The target is a NUDIX domain-containing protein from Bacillota.

Target sequence: MLDKKITDSFVFRQGEPQYISRISRYGARGILLNAKKQVALMYMRNKGLYKLPGGGIDENETKEEAFTREVKEETGYHCHIISYLGSIEEHKLEKNFLHISYCFLAETVGKKGSLHLTKKEKSLGFKHQWFSIDEAIKMMEKSISSCNQYGMLFTLTRDKTILEYYKEEMDRDGDIA

Starting binder sequence: GLSPEKRRLIESLLREFFEEYGLDEEQKDKVATLMDILKFRLKGMNDEELREFVREHVEAVARGDFDIDDLLF

Predicted complex (target, then binder):
Amino acid sequence: MLDKKITDSFVFRQGEPQYISRISRYGARGILLNAKKQVALMYMRNKGLYKLPGGGIDENETKEEAFTREVKEETGYHCHIISYLGSIEEHKLEKNFLHISYCFLAETVGKKGSLHLTKKEKSLGFKHQWFSIDEAIKMMEKSISSCNQYGMLFTLTRDKTILEYYKEEMDRDGDIA
Amino acid sequence: GLSPEKRRLIESLLREFFEEYGLDEEQKDKVATLMDILKFRLKGMNDEELREFVREHVEAVARGDFDIDDLLF
């Protein structure tokens, strides 16, 4: 099960890990598969960067409800959660900000509907695209190498970590056969 | 979630500090987004802590010292 603590030292490859004790935000995100078993990434046109679908958990909803809601808003698809992958912590020391992400594996259900992007997501030009798992990881590597923004580097590193975890689970399941 | 009383207090504090620091509409939108991001932390605060927390964040946005993207995604 995924259980990862991402720190400044992990993201910037220097120093010792430092942790934040007080949680600032909870989010839900993950791997959304289409019928061809391709993974969705959200392209942020105005940044030229990719991220997994997801967002913050709203009041009076479960983490599962938050994930399915974010998928619907950002991609237009209803989805079925296949499994809970685990959690990731982002310890953003410079911002004294601890973000907990609950991570899911899901598949699309039915046809694409209308989107409900936030004002910020519209301004960034959010648009989902489909990739094989290997291509998705490569897109995250390219996004990280081109990014100089502190918090975005955490987002990109977190999402690459989730994709790598899923790939390792796929490879282990194939080896069991 | 936040209690109705705490929501009303936050809204009142935002109005007060928006005027005090002279925020434009874009800056007000940034503060609203930031309060939504941090709602879990707001829930645990007493009124005095809440007032200082809201003021600090409104002031930071007003100064241009804040990149919302550091916390948003």
């Amino acid at each position: 099960m995924l259980d990862k603590k991402i720190t400044d030292s992990f993201v910037f490859r220097q120093g010792e890990p430092q942790y934040i004790s007080r949680i600032s935000r909870y989010g839900a995100r993950g791997i959304l598969l289409n019928a061809k078993k391709q993974v969705a990434l959200m392209y942020m046109r105005n940044k030229g960067l990719y991220k997994l679908p997801g967002g913050g958990i709203d009041e009076n909803e479960t983490k599962e409800e938050a994930f399915t809601r974010e998928v619907k808003e950002e991609t237009g698809y209803h989805c079925h959660i296949i499994s809970y992958l685990g959690s990731i912590e982002e310890h953003k020391l410079e911002k004294n900000f601890l973000h907990i992400s609950y991570c899911f594996l899901a598949e699309t259900v039915g046809k694409k509907g209308s989107l409900h992007l936030t004002k910020k997501e519209k301004s960034l030009g959010f648009k989902h695209q489909w990739f094989s798992i290997d291509e998705a990881i490569k897109m995250m590597e390219k996004s990280i190498s081109s990014c100089n923004q502190y918090g975005m580097l955490f987002t990109l590193t977190r999402d690459k970590t989730i994709l790598e975890y899923y790939k390792e689970e796929m490879d282990r399941d194939g080896d069991i056969a | 979630g936040l209690s109705p009383e705490k929501r009303r207090l936050i809204e009142s504090l935002l109005r007060e500090f928006f005027e005090e620091y002279g925020l434009d509409e874009e800056q007000k939108d940034k503060v609203a987004t930031l309060m939504d991001i941090l709602k879990f932390r707001l829930k645990g605060m007493n009124d005095e802590e809440l007032r200082e927390f809201v003021r600090e964040h409104v002031e930071a946005v007003a100064r241009g010292d804040f990149d919302i993207d550091d916390l948003l995604f």

All structures and binding outcomes here are computed predictions, and none has been measured.

## Positions 41 and 68

Problem: What does R41Y do in the binder's second helix, together with I68V in its C-terminal loop?

Solution: R41->Y + I68->V is predicted to be deleterious. Tyrosine removes a positive charge near the target's R22, packs against that residue and hydrogen bonds to its backbone, all of which looks favorable. V68 loses the faint touch isoleucine had with the target's K120, and the binder's D29 loses its salt bridge to the target's K119. Neither mutation can be singled out as the cause.

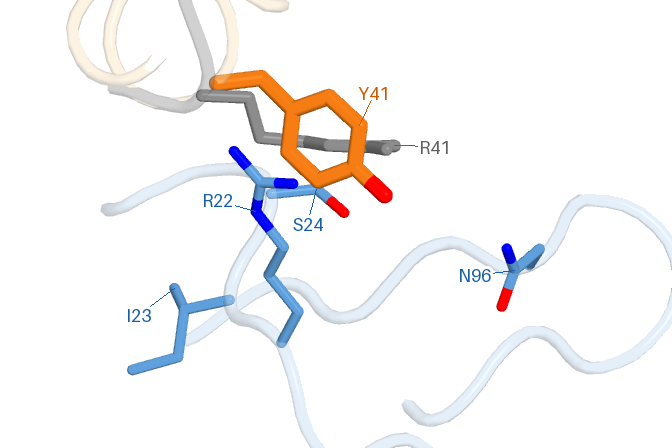
R41->Y beside the target's R22, I23, S24 and N96, with the old side chain gray, the new one orange and target residues blue. Each close-up shows one of several predicted models, with close polar atoms joined by dashes; a bond that most other predictions lack is treated as absent in the text.

## Arginine at 72

Problem: How does the binder's next-to-last residue take a positive charge?

Solution: L72->R is predicted to be neutral, so the parent sequence stays. Like leucine, arginine hydrogen bonds to the target's R25 through its backbone and packs against K120. Its long carbon chain may stand in for leucine well enough to offset the like charge of that lysine.

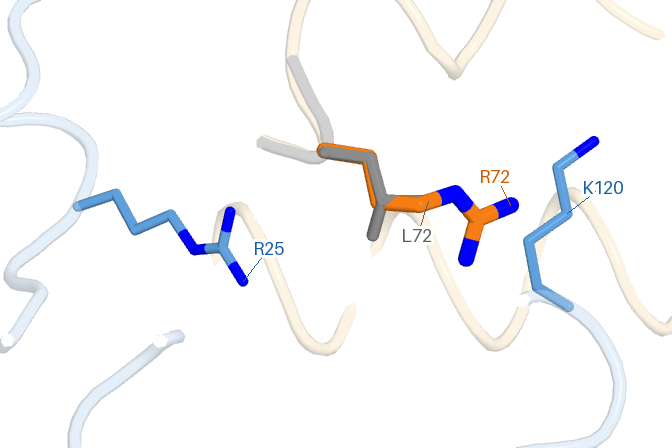
L72->R with the target's R25 and K120.

## Positions 39 and 71

Problem: What follows from arginine at 39 in the binder's second helix and tyrosine at 71 in its tail?

Solution: K39->R + L71->Y is predicted to stabilize the complex, and both mutations enter the parent sequence. R39 keeps lysine's salt bridge to the target's D58 and adds a hydrogen bond to the backbone of I57. Y71 keeps leucine's backbone hydrogen bond to the target's R25 and its packing against K95 and F97, now with an aromatic ring. This variant alone cannot divide the credit.

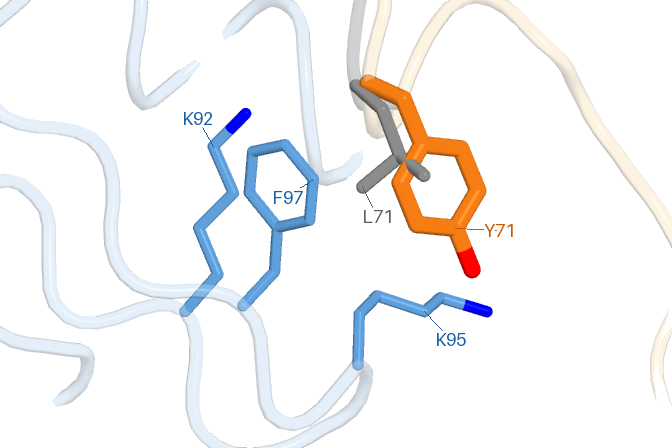
L71->Y with the target's K92, K95 and F97.

## Positions 37 and 72

Problem: Can more polar side chains replace an isoleucine in the binder's second helix and a leucine in its tail?

Solution: I37->Q + L72->Y is predicted to be strongly deleterious. I37 packs against the target's R25 and F97, and glutamine trades that packing for a hydrogen bond to R25. Y72 adds a hydrogen bond to the target's T118, but the binder's Y71 loses its backbone bond to R25. The new polar contacts apparently do not repay these losses.

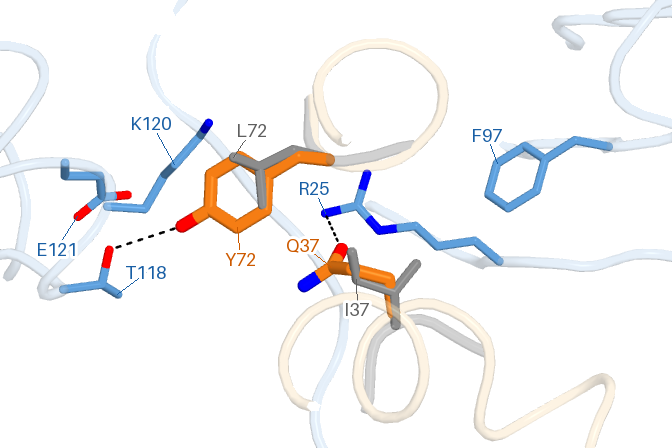
L72->Y + I37->Q with the target's R25, F97, T118, K120 and E121.

## Methionine at 38

Problem: How does methionine compare with leucine at 38, in the binder's second helix?

Solution: The prediction for L38->M is beneficial, and it joins the parent sequence. Leucine packs only against the target's F97, whereas methionine also reaches S24. The binder's R41 gains a hydrogen bond to that serine too. A longer, unbranched side chain probably fits this surface more closely.

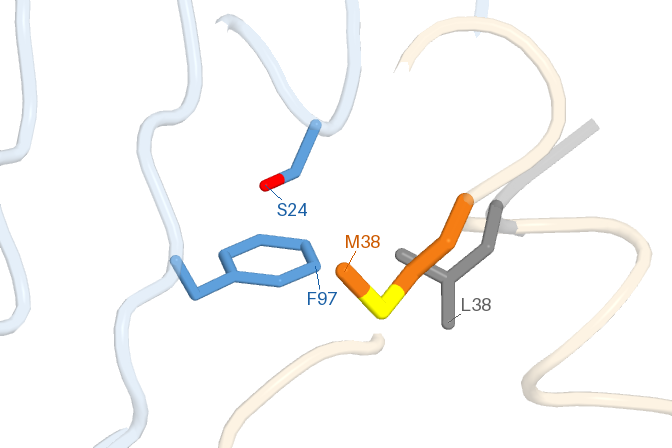
L38->M with the target's S24 and F97.

## Positions 38 and 69

Problem: What about a ring at binder position 38 and a longer acid at 69 in the tail?

Solution: M38->F + D69->E is predicted to destabilize the complex. F38 still packs against the target's S24 and F97, and E69 retains the salt bridges to K47 and K120. The binder's F73 gains a backbone hydrogen bond to the target's R29 but loses its packing with M44. These contacts offer no clear explanation.

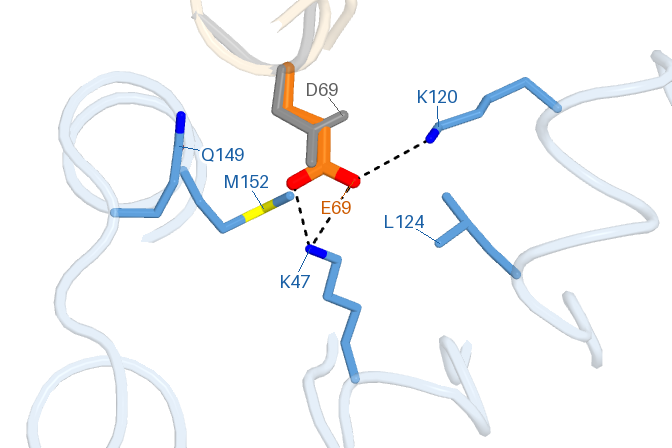
D69->E with the target's K47, K120, L124, Q149 and M152.

## Asparagine at 70

Problem: Does the charge on D70, in the binder's tail, matter?

Solution: D70->N comes out neutral in the prediction, and the parent sequence keeps aspartate. The salt bridge to the target's K95 disappears, but asparagine preserves the packing against K95 and the hydrogen bonds to K92, Q149 and the backbone of G151. Shape and hydrogen bonding seem to count for more than charge here.

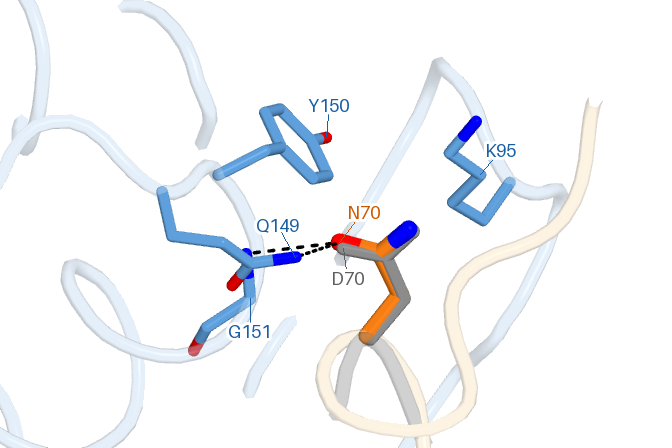
D70->N with the target's K95, Q149, Y150 and G151.

## Leucine at 71

Problem: What happens when binder position 71 returns to leucine while R39 and M38 stay?

Solution: Y71->L is predicted to destabilize the complex greatly. Leucine touches the same target residues, R25, K95 and F97, but the rest of the tail changes its contacts. The binder's D70 swaps its hydrogen bond to the target's Q149 for packing against Y150 and G151, and the binder's F73 loses the target's M44. Tyrosine therefore matters in its own right, perhaps because its broad ring holds the tail in position.

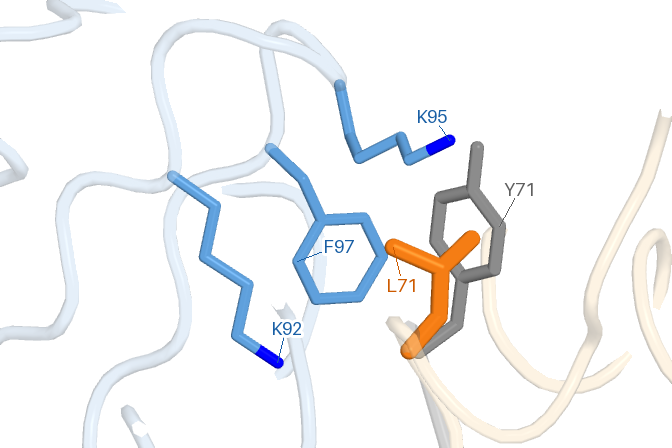
Y71->L with the target's K92, K95 and F97.

## Positions 38 and 40

Problem: How does the binder's second helix respond to valine at 38 and arginine at 40?

Solution: M38->V + F40->R is predicted to be highly deleterious. In the parent sequence, M38 lies against the target's S24 and F97, and F40 against Y26. The variant cannot be placed reliably, so its contacts are unknown. Valine may be too short at 38, or arginine may be unwelcome near the target's own arginines.

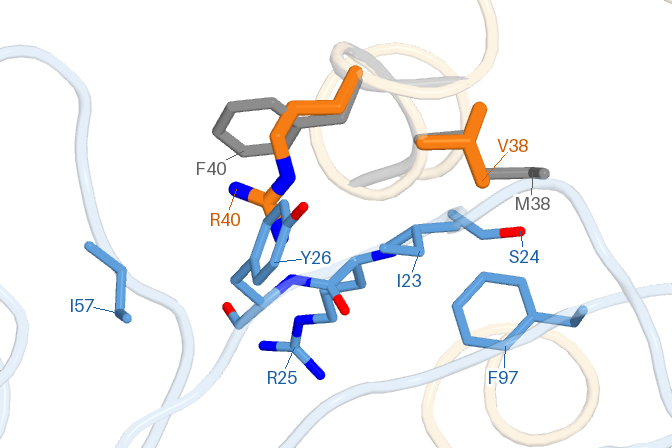
F40->R + M38->V laid onto the parent's pose, with the target's I23, S24, R25, Y26, I57 and F97.

## Arginine at 70

Problem: What does reversing the charge at binder position 70 do?

Solution: A large destabilization is predicted for D70->R, and the variant's binding geometry is uncertain. Aspartate sits among the target's K92, K95, Q149 and G151. Since asparagine is tolerated, losing the negative charge is an unlikely cause. More plausibly, arginine is too long for the site and repels the lysines.

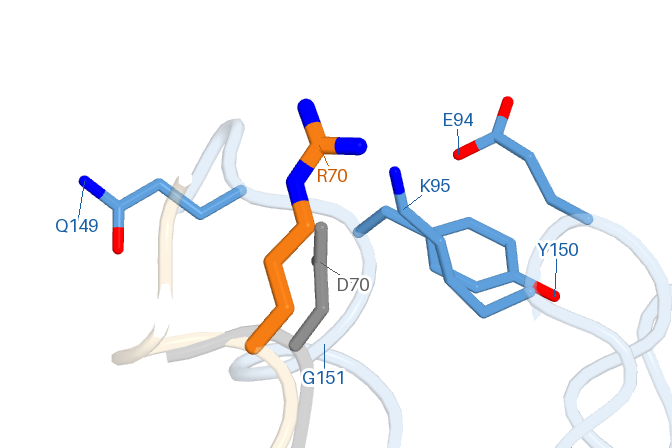
D70->R with the target's E94, K95, Q149, Y150 and G151.

## Positions 38 and 73

Problem: What if the binder gains a phenylalanine at 38 and trades its terminal one for leucine?

Solution: The pair M38->F + F73->L is predicted to be deleterious. F38 keeps methionine's partners, the target's S24 and F97. F73 fills a pocket formed by the target's M44, K51, L124, F126, M152 and T155, where leucine packs against only K51 and M152, though the backbone hydrogen bond to R158 survives. An underfilled pocket is a likely cost, but F38 may contribute, since both variants carrying it fare worse.

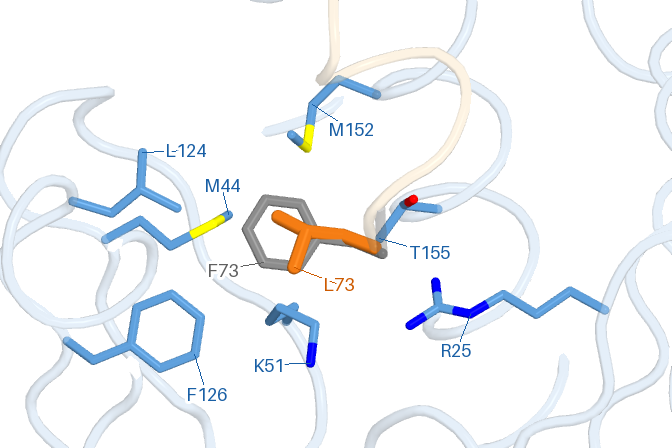
F73->L with the target's R25, M44, K51, L124, F126, M152 and T155.

## Positions 41 and 73

Problem: How does the binder fare with phenylalanine at 41 and alanine at its C-terminus?

Solution: R41->F + F73->A is predicted to destabilize the complex severely. F41 packs against the target's R22 and S24 but cannot make arginine's hydrogen bonds to S24 and the backbone of N96. A73 only grazes the pocket. The binder's D67 and D70 also lose their hydrogen bonds to the target's Q149, and its L72 loses the one to R25. This suggests that the terminal ring anchors the whole tail, though the two mutations are not separated.

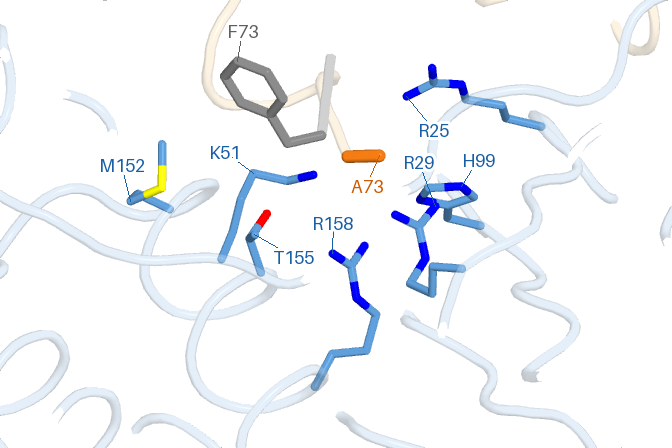
F73->A with the target's R25, R29, K51, H99, M152, T155 and R158.

## Positions 37 and 67

Problem: What is the effect of lysine at binder position 37 with tyrosine at 67 in the tail?

Solution: For I37->K + D67->Y, the predicted effect is strongly deleterious. K37 gives up isoleucine's packing against the target's F97 and puts a positive charge beside R25. Y67 only brushes the target's Q149, to which aspartate makes a hydrogen bond. Either could be costly, although both variants that replace I37 lose the F97 contact and fall far behind.

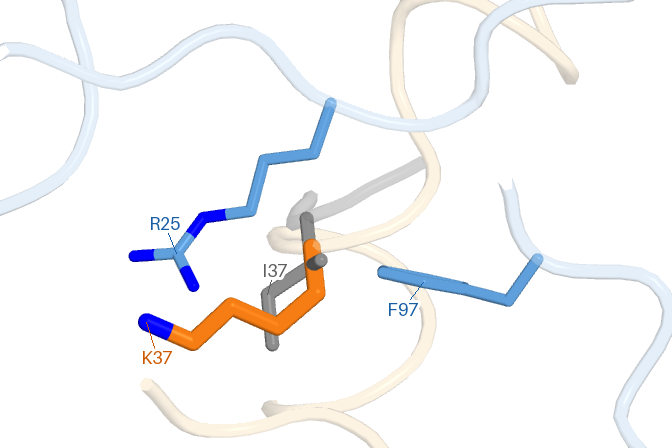
I37->K with the target's R25 and F97.

## Arginine at 38

Problem: Can another long, flexible side chain take over from the binder's M38?

Solution: M38->R is predicted to be very destabilizing. Arginine still packs against the target's F97 and adds a hydrogen bond to the backbone of N96, but it loses methionine's contact with S24. Placing a charge against F97, with the target's K95 nearby, probably costs more than the new bond returns.

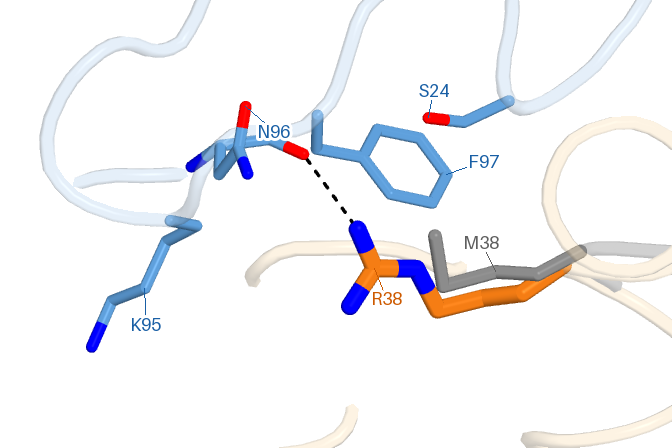
M38->R with the target's S24, K95, N96 and F97.

## Histidine at 38

Problem: How does a small polar ring do at binder position 38?

Solution: The prediction for M38->H is deleterious. Histidine keeps the target's F97 but not S24. Elsewhere, the binder's I37, R41 and F73 lose contacts with the target's R25, S24 and M44, respectively. Taken together, the variants at 38 suggest a site that prefers length, flexibility and a nonpolar surface.

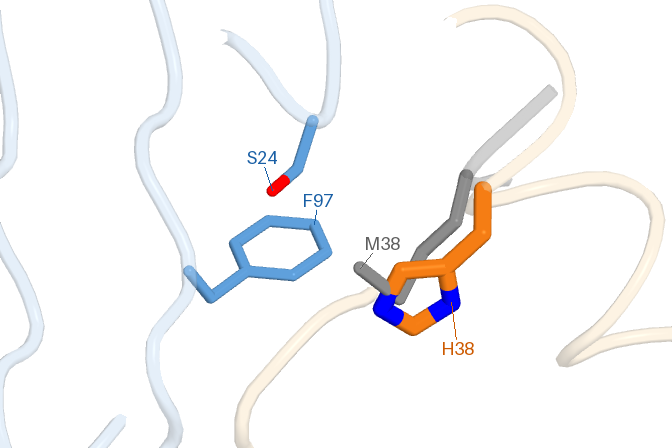
M38->H with the target's S24 and F97.

## Valine at 40

Problem: What happens when the ring at binder position 40 gives way to a small branched side chain?

Solution: F40->V is predicted to be beneficial and is carried into the parent sequence. Phenylalanine packs only against the target's Y26, while valine packs against both Y26 and I23. The compact side chain may nestle between them more easily than a ring can.

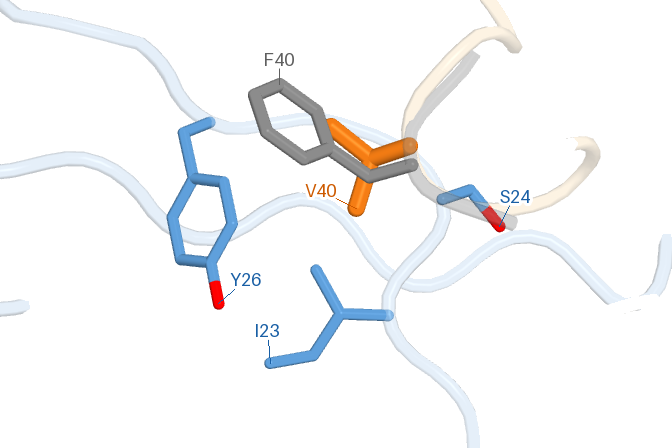
F40->V with the target's I23, S24 and Y26.

## Positions 70 and 73

Problem: Can the binder's tail take a nonpolar residue at 70 and an acidic one at 73?

Solution: D70->L + F73->E is predicted to be severely deleterious, and no dependable bound structure emerges. Leucine cannot make aspartate's side-chain hydrogen bonds to the target's Q149 and G151. Glutamate would replace the terminal ring with a charge in a largely nonpolar pocket. Both are plausible causes.

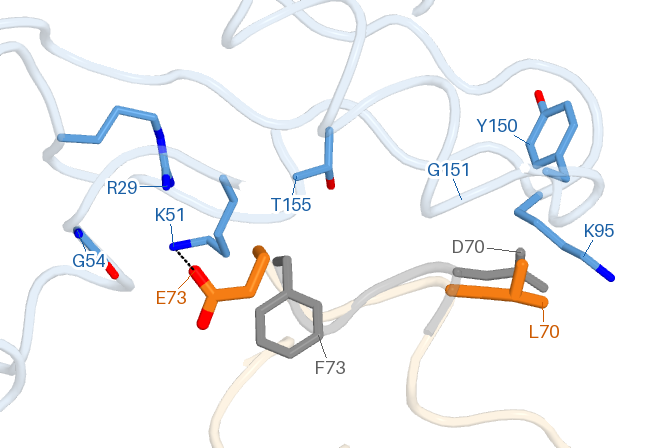
F73->E + D70->L with the target's R29, K51, G54, K95, Y150, G151 and T155.

## What the target wants

The best design carries L38->M + K39->R + F40->V + L71->Y. It is predicted to bind far better than the starting sequence, with a confidently modelled interface.

Final binder sequence: GLSPEKRRLIESLLREFFEEYGLDEEQKDKVATLMDIMRVRLKGMNDEELREFVREHVEAVARGDFDIDDYLF

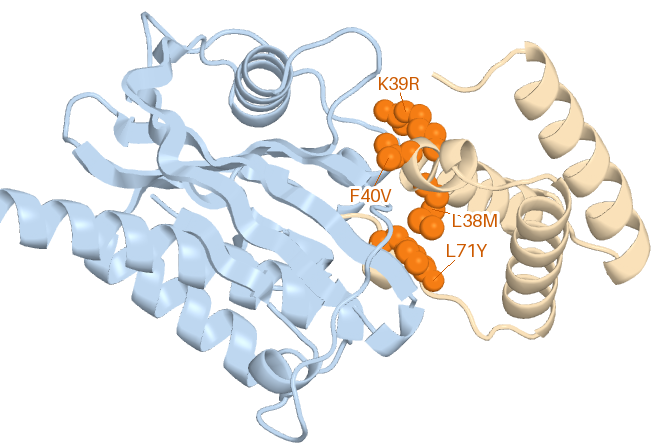
The whole final complex, with the target pale blue, the binder pale orange and side chains that differ from the start as orange spheres.

The binder's second helix and C-terminal tail carry the interface. On the helix, the predictions favor nonpolar side chains of the right shape: isoleucine at 37 against the target's R25 and F97, methionine at 38 against S24 and F97, and compact valine at 40 against I23 and Y26. Arginine suits binder position 39, opposite the target's I57 and D58, though it is never tested alone.

In the tail, the predictions favor tyrosine at 71 against the target's K95 and F97, and phenylalanine at 73 in the pocket lined by M44, L124, F126 and M152. Binder position 70 wants a short hydrogen-bonding residue, either aspartate or asparagine, while 72 accepts leucine or arginine. The binder's D67 and D69 keep polar links to the target's Q149 and K47.

The predictions argue against arginine at binder positions 38 and 70, histidine at 38 and leucine at 71. On the weaker evidence of paired mutations, they also disfavor polar residues at 37, aromatics at 41, and anything smaller or charged at 73.